Target, a SnoaL-like domain from Enterobacterales: MSDAEALLARFTQFYTTLDAARLVDLPDVYHRDIHFIDPVGEHQGLSSLEAYFQRLISKLNTCCFTLTDIQHHDQQVSVCWQMAYAHPRLRRGALLRLEGISLLRFTEQRIIYQRDYYDMGAMLYEHIPLIGGVILQLKKRLQA

Starting binder: MNVTDEDLATMGPEDMEIAEEHGLTPKQFMEVVQRVVDKMLADEDKEEDVLDKYDRILEEVIAEVLS

A model of the two together, with the target as the first chain:
Amino acid sequence: MSDAEALLARFTQFYTTLDAARLVDLPDVYHRDIHFIDPVGEHQGLSSLEAYFQRLISKLNTCCFTLTDIQHHDQQVSVCWQMAYAHPRLRRGALLRLEGISLLRFTEQRIIYQRDYYDMGAMLYEHIPLIGGVILQLKKRLQA
Amino acid sequence: MNVTDEDLATMGPEDMEIAEEHGLTPKQFMEVVQRVVDKMLADEDKEEDVLDKYDRILEEVIAEVLS
Repeated sequence: MSDAEALLARFTQFYTTLDAARLVDLPDVYHRDIHFIDPVGEHQGLSSLEAYFQRLISKLNTCCFTLTDIQHHDQQVSVCWQMAYAHPRLRRGALLRLEGISLLRFTEQRIIYQRDYYDMGAMLYEHIPLIGGVILQLKKRLQA
Repeated sequence: MNVTDEDLATMGPEDMEIAEEHGLTPKQFMEVVQRVVDKMLADEDKEEDVLDKYDRILEEVIAEVLS
């Protein structure tokens, strides 16, 4: 198993069921100098990233990822994924799904850069009563 | 329920529950929607959880519309 394959296996395992107990494994996946970017914000270093994941996980009843379409070249990886998550205050805790893409760079067999791209409206705002209805009406007008 | 068929075309089940719970007429419901959106957009507290902000703003707006 190559170094890249071993890292991707640890990355996949880390995200298969993402909960608070998993966060002790964060240094096994991420480099100490990790730069993590998503639609919510930016985080530099393991302490910042751990605090961010703790906040996100604490709000969810479940958070699981399925990774697909992995492309690897040199020290770069792109990953398509589907997230299954449940938030007790969204859709009465129903299981929701979101698709996204992560761009990764790694060094020293750890991820040093990750940038996530996903539809933040679909993740959160479209599920908020009243507001979600307005968003969906606006999207309908764009399709006309 | 006083919500019209046109209002129902834009409402989901949770929206209808809010209207029914508070006895909102269709006009009052649309006023609530407008004010909630406006206040959410104007509120610049980036540290407050967005769902907590939504709950606070919704409560405030319903009280204003029913007053």

Every complex described here is a computer model, and every binding outcome is a prediction drawn from those models rather than a measurement.

## Mutant 1

Q: How does M40N+D55I compare with the starting binder, the first parent sequence?

A: It ranks far worse, and the parent stays. Binder M40 lay against target I131 and D55 formed a salt bridge with target R89, but the mutant cannot be placed reliably. Losing either the nonpolar contact or the charge could be responsible.

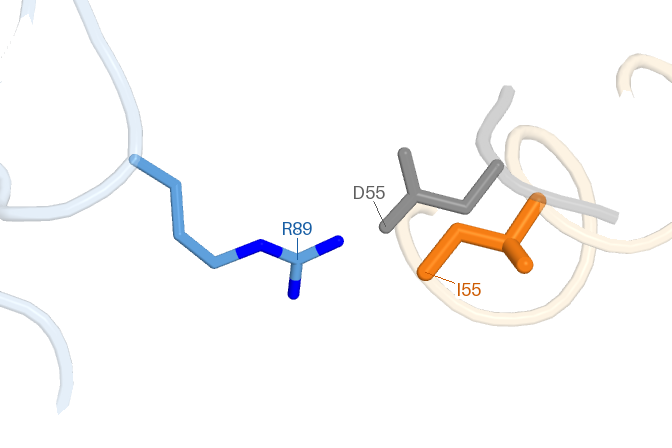
D55I near target R89, overlaid on the parent's pose, with the old side chain gray, the new one orange and target residues blue. Each close-up shows one of several predicted models, with close polar atoms joined by dashes; only those that persist from model to model count as bonds in the text.

## Mutant 2

Q: What does T10I+K39R+D55E do?

A: The ranking holds about level, so the parent is kept. Binder I10 retains threonine's contact with target Q137 and adds target G133, while position 39 has no lasting contact either way. E55 still pairs with target R89, suggesting that either acid serves.

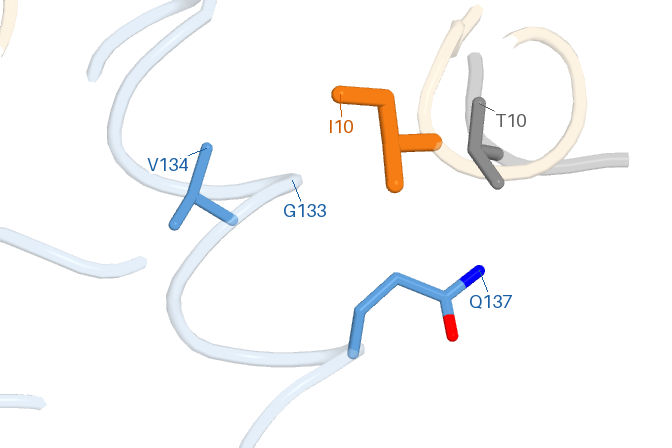
T10I with target G133, V134 and Q137.

## Mutant 3

Q: How does D15T+E17A+F29L fare?

A: It ranks about the same and is not adopted. Binder T15, like aspartate, hydrogen-bonds to the backbone of target L130. A17 gives up a salt bridge to target R92, and the smaller L29 only grazes target L130. Gains elsewhere, including a hydrogen bond from binder T10 to target Q137, may compensate.

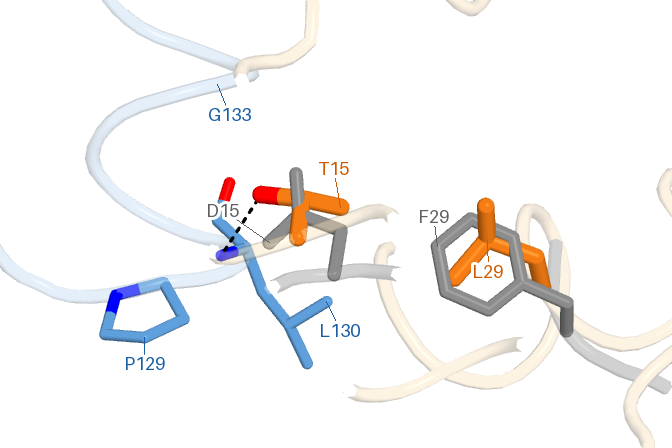
D15T and F29L with target P129, L130 and G133.

## Mutant 4

Q: What is expected of D38A, in binder helix 3?

A: Little difference, and the parent stands. Neither aspartate nor alanine here contacts the target consistently, which probably explains the indifference.

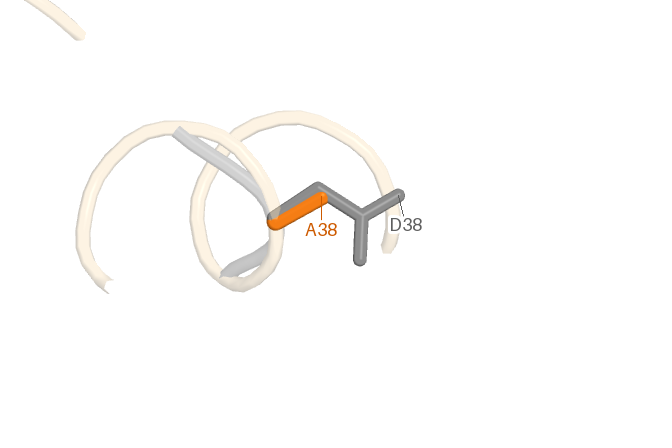
D38A, with no target residue near enough to draw.

## Mutant 5

Q: Where does D7E+M30A+D55E rank?

A: It ranks better and becomes the parent sequence. In helix 1, binder D7 had no steady partner, whereas the longer E7 reaches target Q137 and forms a salt bridge with target R141. Position 30 stays out of contact, and E55 keeps the bridge to target R89. The extra reach at position 7 is a plausible cause, though no mutant tests D7E alone.

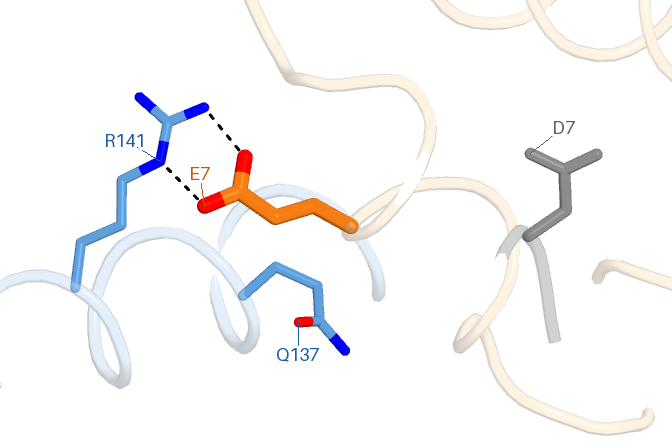
D7E with target Q137 and R141, the old binder overlaid on the new pose.

## Mutant 6

Q: What follows from E14Q+L51M?

A: The pair is expected to hurt and is dropped. Binder position 14 trades a salt bridge with target R91 for contact with target P129. M51 keeps leucine's contacts with target R89, L90 and I128 but loses target H87. Either change could carry the cost.

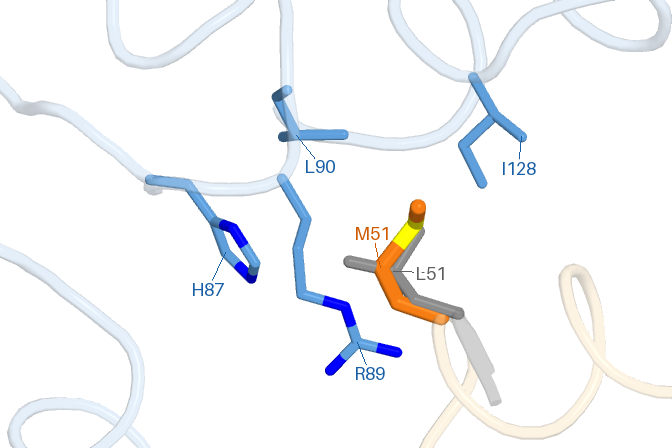
L51M with target H87, R89, L90 and I128.

## Mutant 7

Q: How does D15N+V33M+V37E compare?

A: It ranks far worse, leaving the parent in place. Binder D15 and V33 met target L130, and V37 met target V134; now no dependable binding arrangement emerges. A charge facing nonpolar V134 may be unfavorable, but the other changes could also contribute.

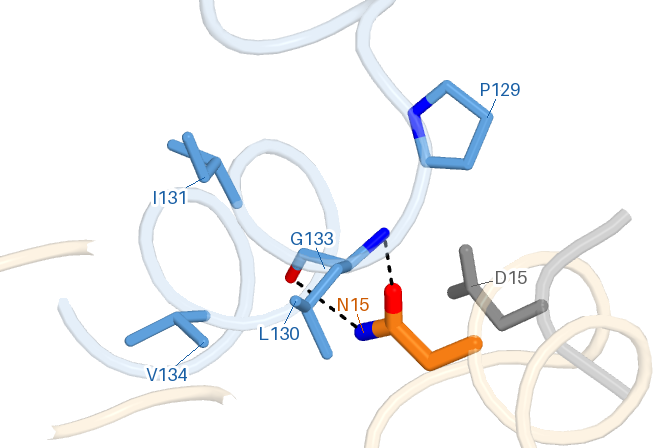
D15N with target P129, L130, I131, G133 and V134.

## Mutant 8

Q: What happens with D15M+E17Q+F29N?

A: These changes are expected to hurt greatly and are discarded. The models settle on no clear complex. Methionine cannot replicate binder D15's hydrogen bond to the target L130 backbone, Q17 lacks the charge that paired with target R92, and N29 replaces a ring beside target L130 with a polar group. Since mutant 3 tolerates losing the acid at 17, the other changes are likelier causes.

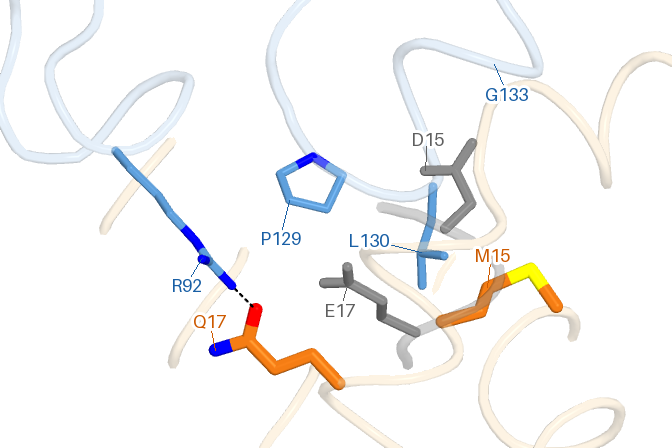
D15M and E17Q with target R92, P129, L130 and G133.

## Mutant 9

Q: How does E7K+D15G+Y54F rank?

A: Far worse, so the parent remains. Binder K7 loses contact with target Q137 and R141, perhaps repelled by the arginine. G15 loses the hydrogen bond to target L130 and scarcely reaches it. F54 still lies against target I128, P129 and I131 but lacks the hydroxyl that bonded to the P129 backbone. The individual costs cannot be separated.

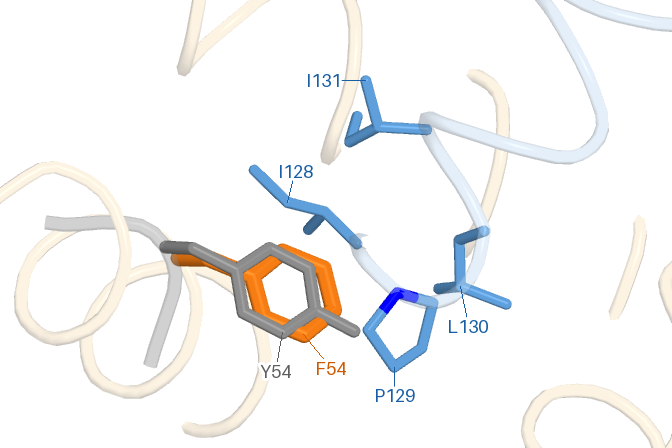
Y54F with target I128, P129, L130 and I131.

## Mutant 10

Q: What does E7S do by itself?

A: The ranking is essentially unchanged, and the parent keeps E7. The short serine leaves target Q137 and R141 and merely brushes target V134. Neighboring binder E6 takes over both the Q137 contact and the R141 salt bridge, suggesting that the acid can come from either position.

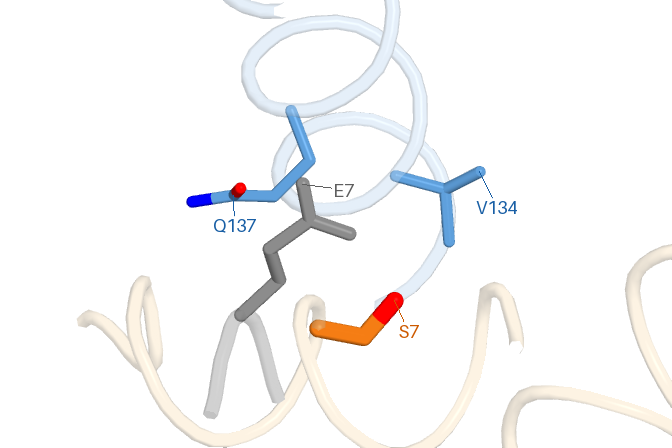
E7S with target V134 and Q137, the old binder overlaid on the new pose.

## Mutant 11

Q: What is the outlook for E55F, in binder helix 4?

A: It is expected to hurt badly and is set aside. Phenylalanine cannot form glutamate's salt bridge with target R89, and the binder's placement becomes uncertain. Lost charge, added bulk or both may explain this.

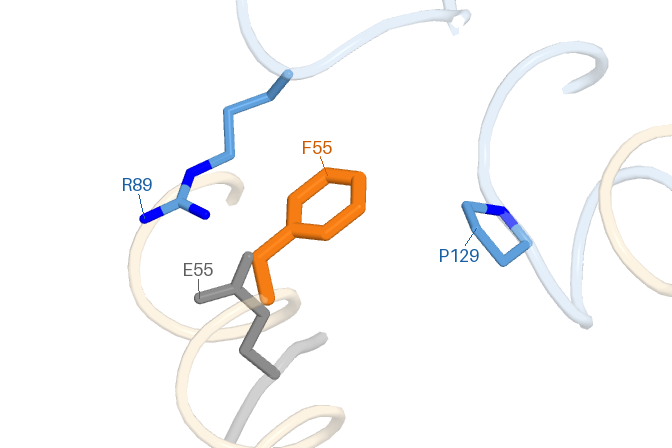
E55F with target R89 and P129.

## Mutant 12

Q: Where does E14M+V37L+Y54F land?

A: It ranks much worse than the parent, which stays. No trustworthy complex is found. The changes remove binder E14's charge near target R91, enlarge the side chain facing target V134, and delete the hydroxyl bonded to the target P129 backbone. None can be singled out.

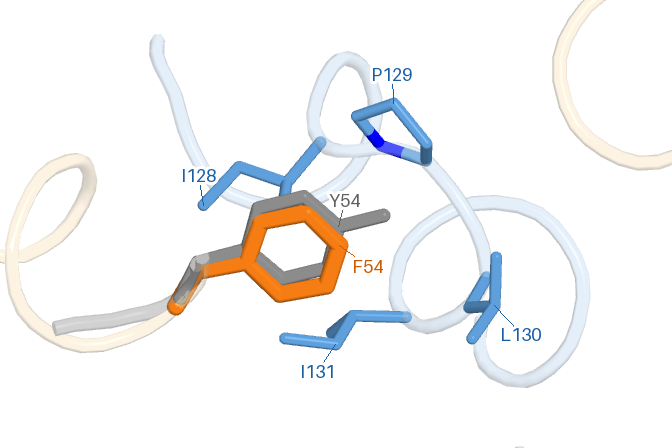
Y54F with target I128, P129, L130 and I131.

## Mutant 13

Q: How does V37K, in binder helix 3, fare?

A: It ranks far worse and is not kept. Lysine still touches target V134, as valine did, but binder M1 loses target V134 and L138, and the bridge to target R141 passes from binder E7 to E6. A long, charged side chain probably suits this nonpolar patch poorly.

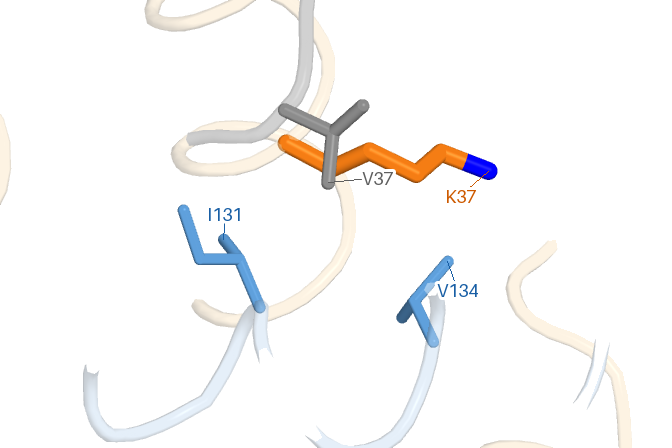
V37K with target I131 and V134.

## Mutant 14

Q: What comes of D49E+L58G?

A: A large drop in rank, so the parent is retained. Binder D49, in a loop, bridged to target K59 and R89, while L58 lightly touched target L130. The mutant has no well-defined position on the target. The longer acid may fit poorly, or glycine may destabilize helix 4.

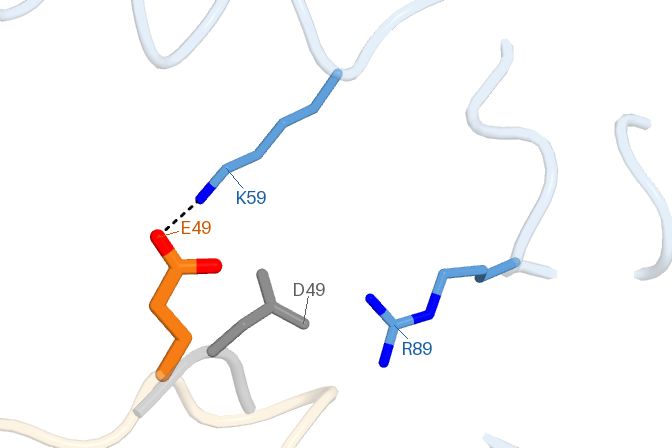
D49E with target K59 and R89.

## Mutant 15

Q: What is expected of D5E+E14Q?

A: The pair is expected to help and becomes the parent sequence. Binder position 5 has no regular contact before or after. Q14 gives up the bridge to target R91 but touches target P129 and hydrogen-bonds to the target H127 backbone, as its amide is suited to do. That bond may explain the gain, although it is absent from mutant 6, and E14Q is never tested alone.

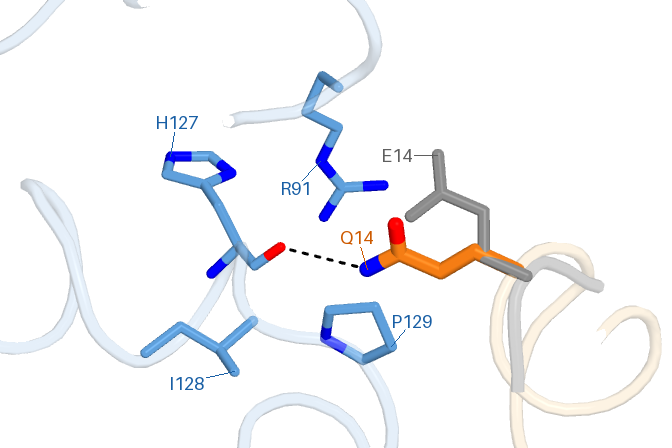
E14Q with target R91, H127, I128 and P129.

## Mutant 16

Q: How does A30L+V50A+E55D compare?

A: It ranks worse, and the parent carries on. Binder V50 rested against target L124, Y125 and I128, whereas alanine only skims L124 and Y125. Position 30 remains out of contact and D55 preserves the bridge to target R89, so reduced nonpolar contact at 50 is the likeliest cause.

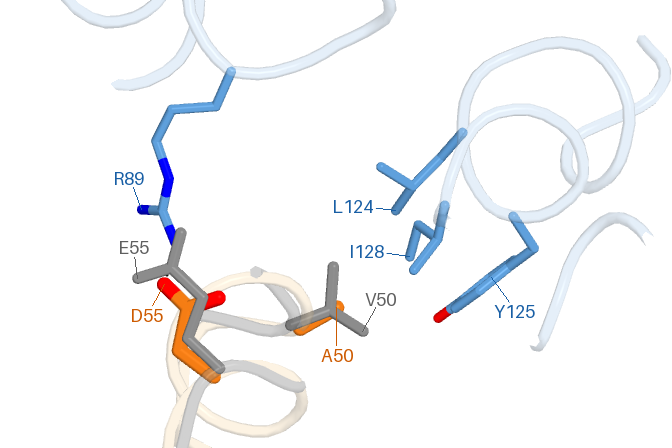
V50A and E55D with target R89, L124, Y125 and I128.

## Mutant 17

Q: What does L58F, in binder helix 4, do?

A: It ranks better and is the new parent sequence. Leucine hardly reached target L130, while the larger ring sits against it, probably burying more nonpolar surface. Binder E21 also gains a bridge to target R92. The improvement comes even though binder Y54 loses its hydrogen bond to target P129 and its contact with target I131.

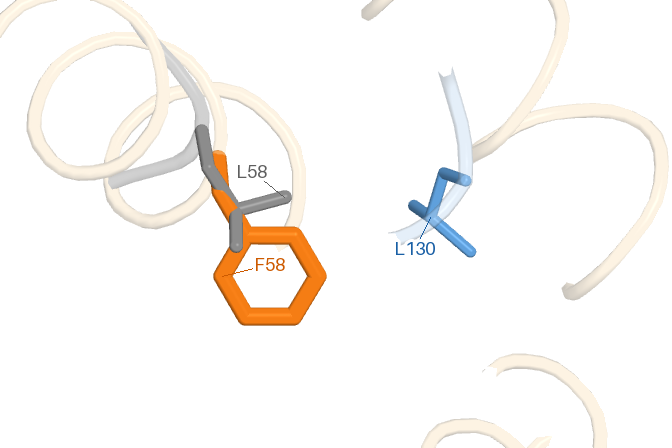
L58F with target L130.

## Mutant 18

Q: What is the forecast for E55A?

A: It is expected to hurt severely, so E55 stays. Alanine cannot pair with target R89, and the models no longer place the binder convincingly. Small and large nonpolar replacements both fare poorly here, which points to the missing charge.

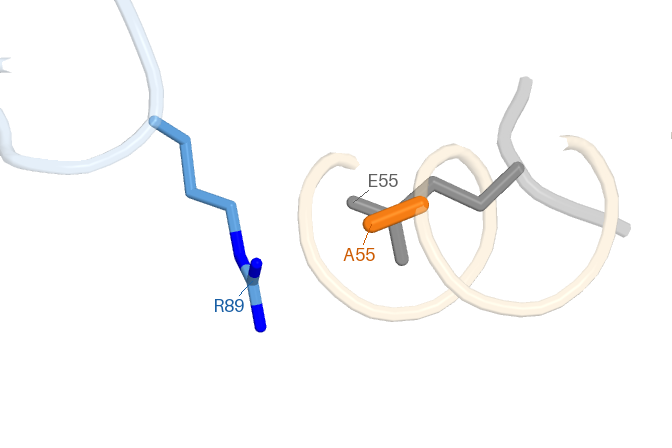
E55A with target R89.

## What the target wants

The best design is mutant 17, which carries D5E+D7E+E14Q+M30A+D55E+L58F. It ranks far better than the starting binder, and its interface is modeled with confidence.

Final binder: MNVTEEELATMGPQDMEIAEEHGLTPKQFAEVVQRVVDKMLADEDKEEDVLDKYERIFEEVIAEVLS

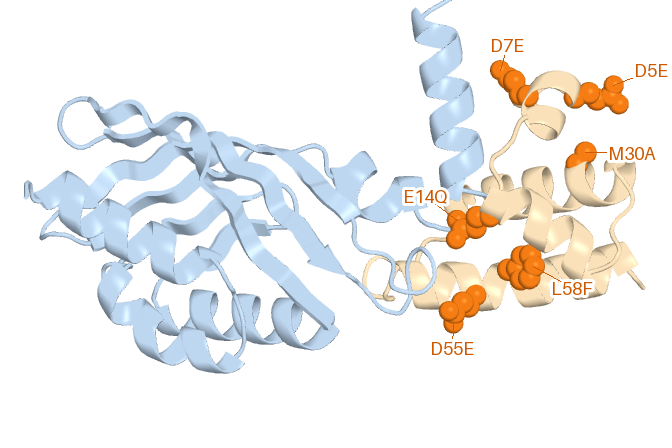
The final complex, with the target pale blue, the binder pale orange and side chains that differ from the start as orange spheres.

The predictions favor nonpolar cover for the target's I128 to I131 loop region and nearby L124, Y125 and V134. Binder I18, F29, V36 and F58 surround target L130, with phenylalanine preferred over leucine at 58. Binder V37, M40, V50, L51 and Y54 complete the cover.

Around this patch, the models favor acids facing the target's basic residues. The clearest case is aspartate or glutamate at binder position 55 for target R89, which binder D52 also meets. Binder D49 pairs with target K59, E7 or E6 with target R141, and the apparently less essential E17 with target R92. Hydrogen bonds to the target backbone appear to suit aspartate or threonine at binder position 15 and glutamine at 14.

The predictions argue most directly against nonpolar residues at binder position 55 and lysine at 37. On weaker evidence from combined changes, they also disfavor shrinking V50, putting glycine at 58, placing a polar residue at 29 or 40, or replacing D15 with asparagine, methionine or glycine.